# Nanobody substitutions against a DUF2087 protein

The target was a DUF2087 domain-containing protein from Cohnella: MNKFEERFPVTDRERSDLIQRFFPKGPDGPLSHIPKKEKRKLVVLRHLADTFEPGKRYTEKEVNEALKARFEDHATLRRNLIDYRFMDREPNGSHYWLRTTDAAERGEPERG

The starting binder was a nanobody of 120 residues: QVQLQESGGGLVQPGGSLRLSCAASGSISSLNTMGWYRQDPGKGRELVALITKREYAFYAGSVKGRFTISRDNAKNTVYLEMSSLKPEDTAVYYCNARRIRVGAGDLDFWGQGTQVTVSS

Modelled complex:
Amino acid sequence: MNKFEERFPVTDRERSDLIQRFFPKGPDGPLSHIPKKEKRKLVVLRHLADTFEPGKRYTEKEVNEALKARFEDHATLRRNLIDYRFMDREPNGSHYWLRTTDAAERGEPERG
Amino acid sequence: QVQLQESGGGLVQPGGSLRLSCAASGSISSLNTMGWYRQDPGKGRELVALITKREYAFYAGSVKGRFTISRDNAKNTVYLEMSSLKPEDTAVYYCNARRIRVGAGDLDFWGQGTQVTVSS
């Protein structure tokens, strides 16, 4: 759970109901629309983010193709996944990956 | 290299109940969504119920309130509790497991099916 999700707690039943509402043809099918309310948007974005594998790097083309299968405005979905910290990318946009923890976002420096 | 084994099908009277089970084996670590589809002869497969790895359940409208899907992630087994069965629920029920791989395409794995017949 990332820092945005912590602000909007959601029960498992509520999450399941929201995902079924916004993915009416099944959890792996098309998104009906991008929710306007932030709580609902975060549920949708987490669900979409779960289709990416932890530790794997993707090109922008691969991300776009995966998101185009879900919604025609894939650019907005891709931007939201980055802005809400479900995914990260290189500054030049060459590669994207799933964020797996929110602890580093709280300002702790990580040195390799 | 994923194998799905269904069980629990059979003949039941209208209003009756059945429980279907599907156990996954093989290279199962990357499986995500599992569930059930059903098929009449000569038609495509119809979604019945799906459950995600996070255990969020999804139902077709025709079965919502009558069927309950669940999964045991430790056993990689999905269950379908069917109650208040109607003749229109008669079909071959297929277990499905989906592996989602962005960049390499998604894969579906299917069981061989189990017959459910609802008849007087």

Let's begin with the site, numbering each chain sequentially rather than by an antibody scheme. The target offered a helix carrying R15, S16, I19 and Q20, followed by a loop from F23 to D28. Further along came R46, D50, T51 and E53, and a patch formed by F52, Y58, E62 and A66. The nanobody's CDR2 lay along the helix and loop, CDR1 reached D28, and CDR3 stretched from D28 to the patch.

No assay stands behind what follows: every structure and binding outcome was predicted by a model. Each variant was built on the best design so far, which we'll call the reference, and compared with it.

1. F58W and R98H, made together, gave a better predicted binder. The binder's F58 in CDR2 had rested against target I19, Q20 and P27. Tryptophan gave up I19 but spread across Q20 and P24 through P27, and hydrogen-bonded to the backbone of F23. In CDR3, H98 stayed against target D28 without arginine's salt bridge, while binder T33 gained packing on P27 and D28. The broader ring plausibly suited the loop, though this variant could not separate the two substitutions. Both entered the reference.

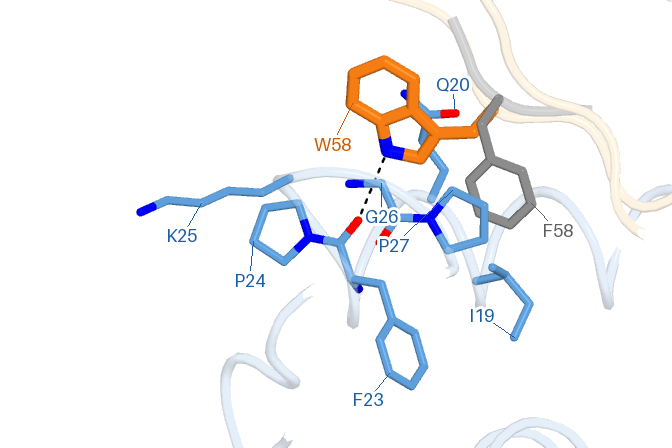
F58W beside target I19, Q20 and F23 through P27, with the old side chain gray, the new one orange and the target's residues blue. The close-ups each come from a single predicted structure, whose polar contacts are dashed; the discussion ignores those that don't recur across predictions.

2. With H98G and G103N, both in CDR3, the nanobody was predicted to bind far worse. Its H98 had leaned on target D28, and G103 had only grazed E62. The variant could not be placed on the target with confidence, so there were no new contacts to read. Adding one glycine and removing another might have changed the loop's preferred shape, but either substitution could have been responsible. Neither was kept.

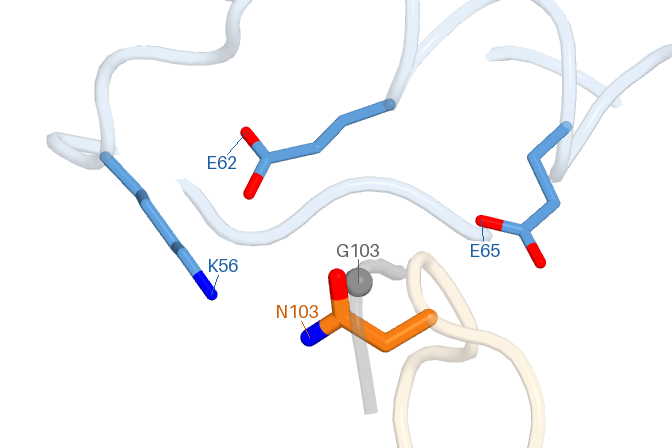
G103N with target K56, E62 and E65.

3. Y56F, in CDR2, made a poorer predicted binder. The tyrosine had both packed against target R15 and hydrogen-bonded to it. Phenylalanine, which lacks the hydroxyl, touched R15 and D12 without that bond, and the backbone of binder A57 also lost its hydrogen bond to target S16. This suggested that polar contact with the helix mattered. The reference kept its tyrosine.

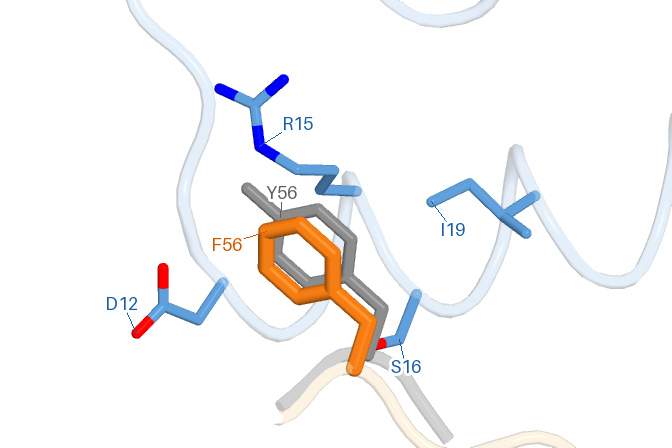
Y56F beside target D12, R15, S16 and I19.

4. The CDR1 substitution N32D was predicted to bind much worse. Asparagine had made only glancing contact with target D28, D50 and T51, and the aspartate variant had no reliable placement. Notice that two of those neighbours are acidic. Since the side chain hardly changed in size, repulsion of its new negative charge was a likely cause. N32 stayed.

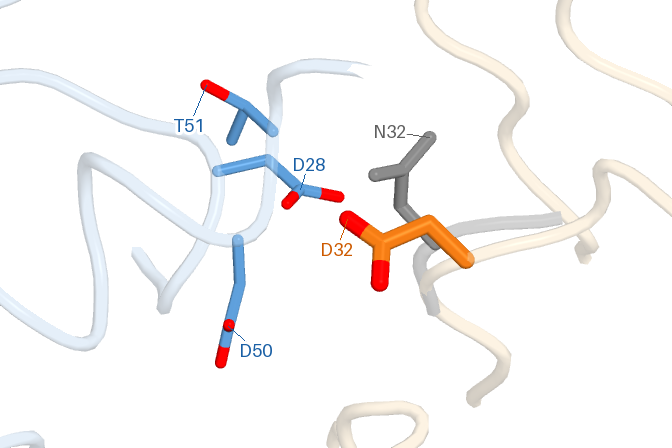
N32D, laid onto the earlier design's pose, with target D28, D50 and T51.

5. I100Y, in CDR3, produced a far poorer predicted binder. Isoleucine had sat against both D28 and T51 of the target, whereas tyrosine retained only T51. A long, flat ring may have fitted badly where a compact, branched side chain had been, although the lost contact seemed a thin explanation for so large a drop. The substitution was discarded.

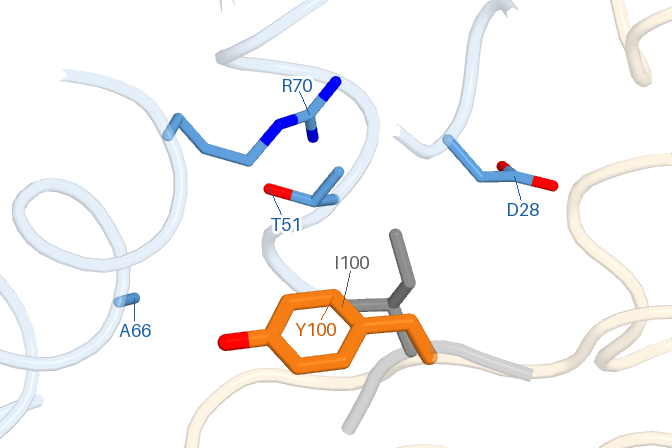
I100Y among target D28, T51, A66 and R70.

6. Nearby in CDR3, V102F was also predicted to bind far worse. Valine had nestled against target F52, Y58, E62 and A66. Phenylalanine kept all but E62, and binder I100 came away from target D28. The patch probably had limited room, so that a larger hydrophobic group shifted the loop. Valine remained in the reference.

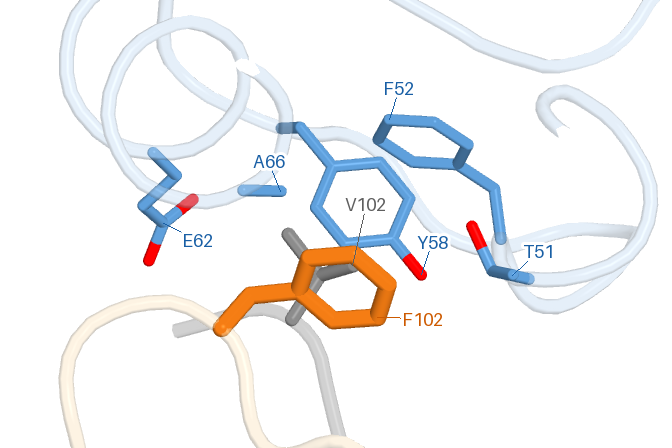
V102F against target T51, F52, Y58, E62 and A66.

7. Pairing Y59S in CDR2 with I100E in CDR3 yielded a much poorer predicted binder. Binder Y59 had hydrogen-bonded through its backbone to target Q20, and I100 had contacted D28 and T51. No dependable arrangement of the new complex emerged. Glutamate beside the target's D28 could have been repelled, but the loss of the tyrosine ring might also have contributed. Both substitutions were dropped.

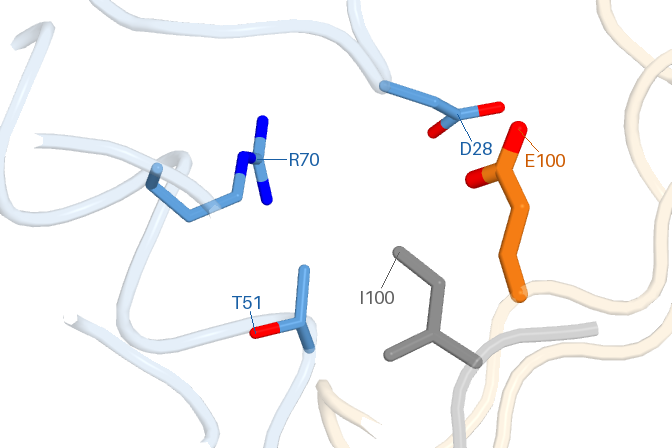
I100E with target D28, T51 and R70.

8. The variant carrying T33K in CDR1 was predicted to bind far worse. Threonine had fitted against target P27 and D28 and hydrogen-bonded to D28. You might expect lysine to pair well with that aspartate, yet the model found no convincing way to seat the nanobody. Presumably this close contact called for a short polar group, and opposite charge could not make up for the extra length. T33 was retained.

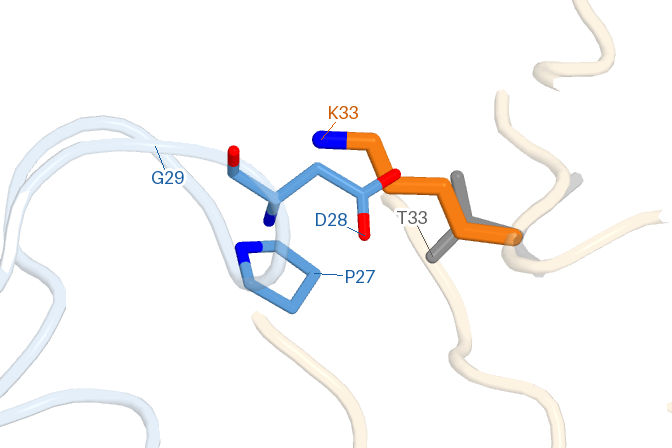
T33K, laid onto the earlier design's pose, with target P27, D28 and G29.

9. R101N, in CDR3, left the nanobody a far poorer predicted binder. The arginine had formed a salt bridge with target E53 in the starting design, but in the reference it only brushed that residue. Asparagine made no consistent contact, and binder T33 lost its packing on target P27. These small changes did not account for the size of the effect. R101 stayed.

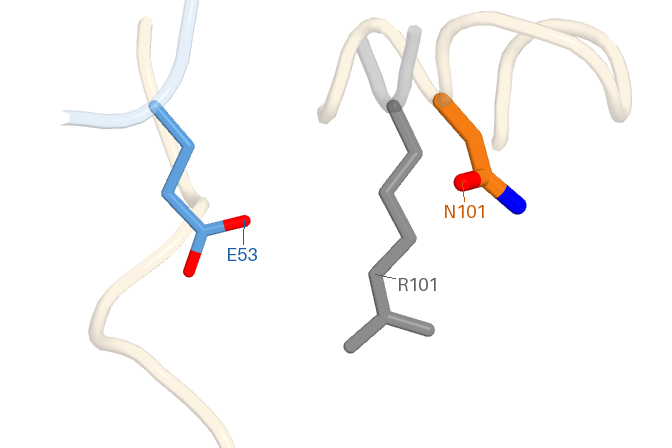
R101N near target E53.

10. A57P, in CDR2, was predicted to bind better. Alanine had made a backbone hydrogen bond to target S16, while proline only skimmed S16 and Q20. Next door, however, binder Y56 gained packing on target D12 and I19. Proline restricts the backbone, so it may have helped by holding this stretch in a shape that suited the helix. It was carried into the new reference.

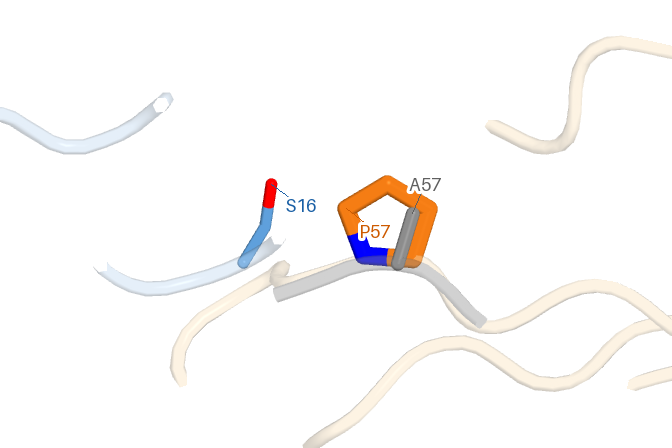
A57P beside target S16.

11. W58F, which restored the starting residue, gave a much poorer predicted binder. Phenylalanine contacted target I19, Q20, G26 and P27, but lost tryptophan's reach to P24 and K25 and its hydrogen bond to the F23 backbone. A new backbone hydrogen bond between binder P57 and target S16 did not compensate. Here position 58 changed alone, so we can say that tryptophan mattered in its own right, at least in this reference. It was kept.

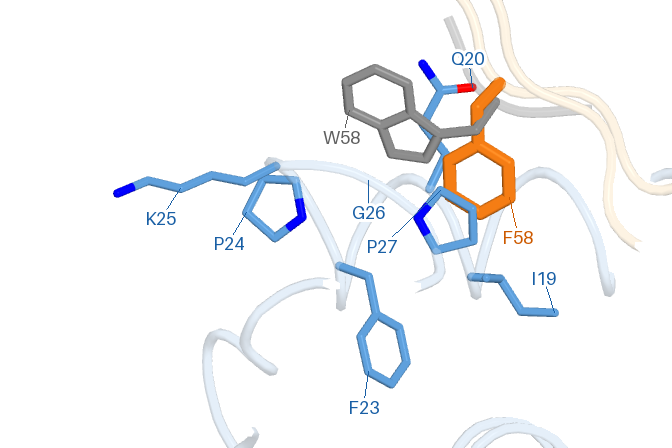
W58F with target I19, Q20 and F23 through P27.

12. With L50F in CDR2, the nanobody was predicted to bind about as well as before. Leucine and phenylalanine both lay against target P27. Elsewhere, binder P57 gained a backbone hydrogen bond to target S16, while binder Y56 and W58 lost contact with I19 and P24, respectively. Either nonpolar side chain apparently served as a partner for the target's proline. With no clear gain, the reference kept leucine.

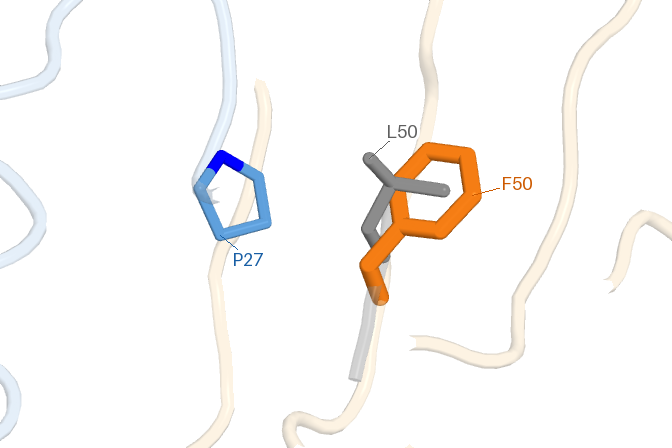
L50F against target P27.

13. Y56E turned out to be a better predicted binder. Glutamate preserved tyrosine's packing on target R15, S16 and I19, let go of D12, and replaced the hydrogen bond to R15 with a salt bridge. Binder N32 also gained a hydrogen bond to the backbone of target D50, and V102 reached T51, while binder R54 and I100 lost packing on D50 and T51, respectively. Taken with Y56F, this suggested that a polar partner for R15 counted for more than an aromatic ring. E56 joined the reference.

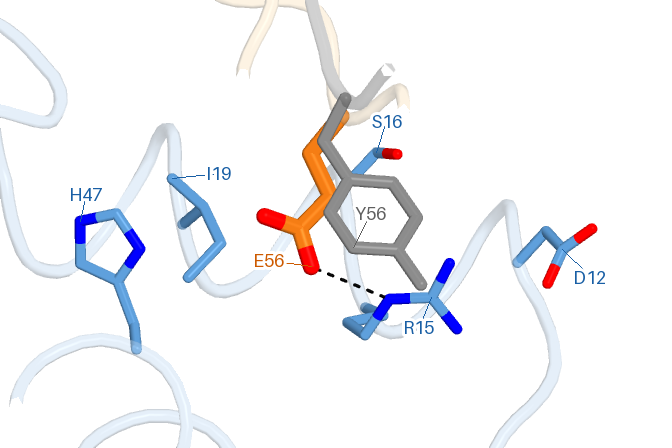
Y56E among target D12, R15, S16, I19 and H47.

14. At the same position, E56H was predicted to bind worse. Histidine still lay against target R15, S16 and I19, but made no salt bridge. Binder R54 and I100 recovered their packing, yet the links from binder N32, P57 and R99 to target D50, S16 and E53, respectively, were lost. With packing at position 56 preserved, the missing negative charge was the likeliest cause. Glutamate stayed.

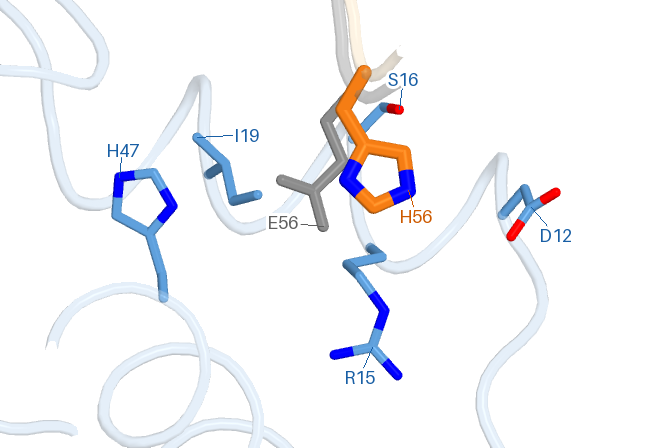
E56H among target D12, R15, S16, I19 and H47.

15. L50Y resulted in a far poorer predicted binder. Leucine had rested on target P27, and with tyrosine the nanobody's placement became uncertain. Recall that phenylalanine had been tolerated here, albeit in an earlier reference. That pointed to the hydroxyl, which may have been crowded or buried without a hydrogen-bonding partner. The reference was unchanged.

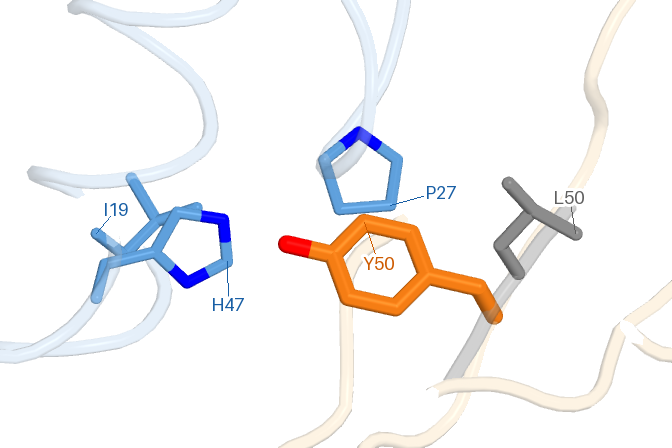
L50Y with target I19, P27 and H47.

16. After W58R, the nanobody was predicted to bind much worse. Arginine hydrogen-bonded to the backbone of target I19 and F23 and touched Q20 and G26, but lacked tryptophan's packing on P24, K25 and P27. Among other shifts, binder Y59 lost its backbone hydrogen bond to target Q20. Bonding to F23 thus seemed insufficient without a broad ring to cover the loop. W58 remained.

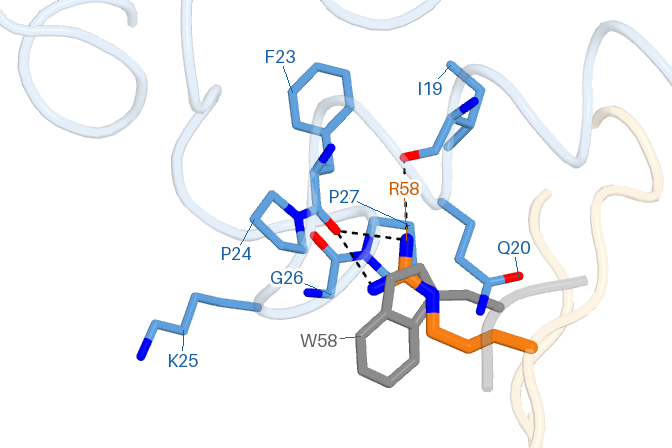
W58R beside target I19, Q20 and F23 through P27.

17. P57S in CDR2, combined with H98F in CDR3, made a far poorer predicted binder. In the reference, P57 lay against target S16 and H98 against D28. The variant's position was too uncertain to assign contacts. Serine may have loosened the backbone, or phenylalanine may have been a poor neighbour for aspartate, and the two effects could not be separated. Neither substitution was carried forward.

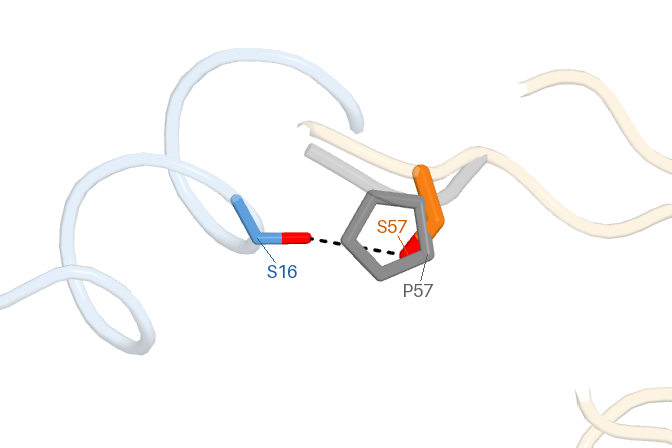
P57S beside target S16.

The best design overall was variant 13: QVQLQESGGGLVQPGGSLRLSCAASGSISSLNTMGWYRQDPGKGRELVALITKREEPWYAGSVKGRFTISRDNAKNTVYLEMSSLKPEDTAVYYCNAHRIRVGAGDLDFWGQGTQVTVSS

It carried Y56E, A57P, F58W and R98H. It was a far better predicted binder than the starting nanobody, and its interface was modelled with confidence.

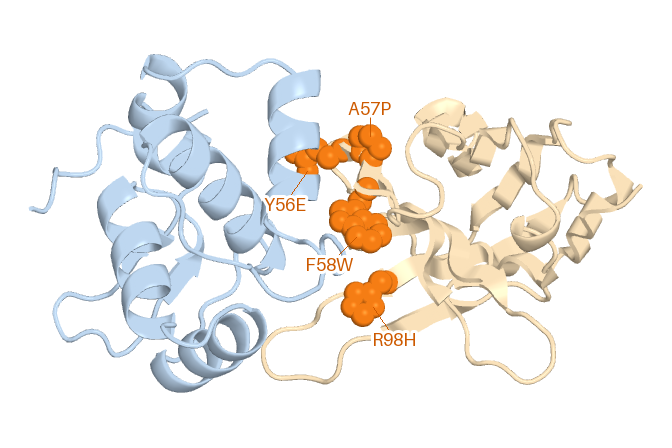
The whole final complex, with the target pale blue, the binder pale orange and the side chains that differ from the start as orange spheres.

So what did this target want from a binder? The predictions favored a CDR2 matched to its helix and the adjoining loop: glutamate at binder position 56 to pair with target R15, proline at 57, perhaps to steady the backbone, and tryptophan at 58 to cover P24 through P27 while hydrogen-bonding to F23. At binder position 50 they accepted a nonpolar leucine or phenylalanine against target P27.

Around the target's acidic D28 and D50, they favored keeping the binder's small, neutral, polar N32 and T33, and binder R54 supplied a salt bridge to D50, though it was never varied. In CDR3 they preferred branched hydrophobic side chains at 100 and 102 and, for unclear reasons, arginine at 101. Histidine at 98 was part of the best design, but that position was never changed alone.

As for what to avoid in the binder, the predictions argued against negative charge near target D28 and D50, a long lysine at 33, tyrosine at 50, and aromatic bulk at 100 or 102. They also went against giving up either the polar partner for target R15 or the tryptophan over the target's loop.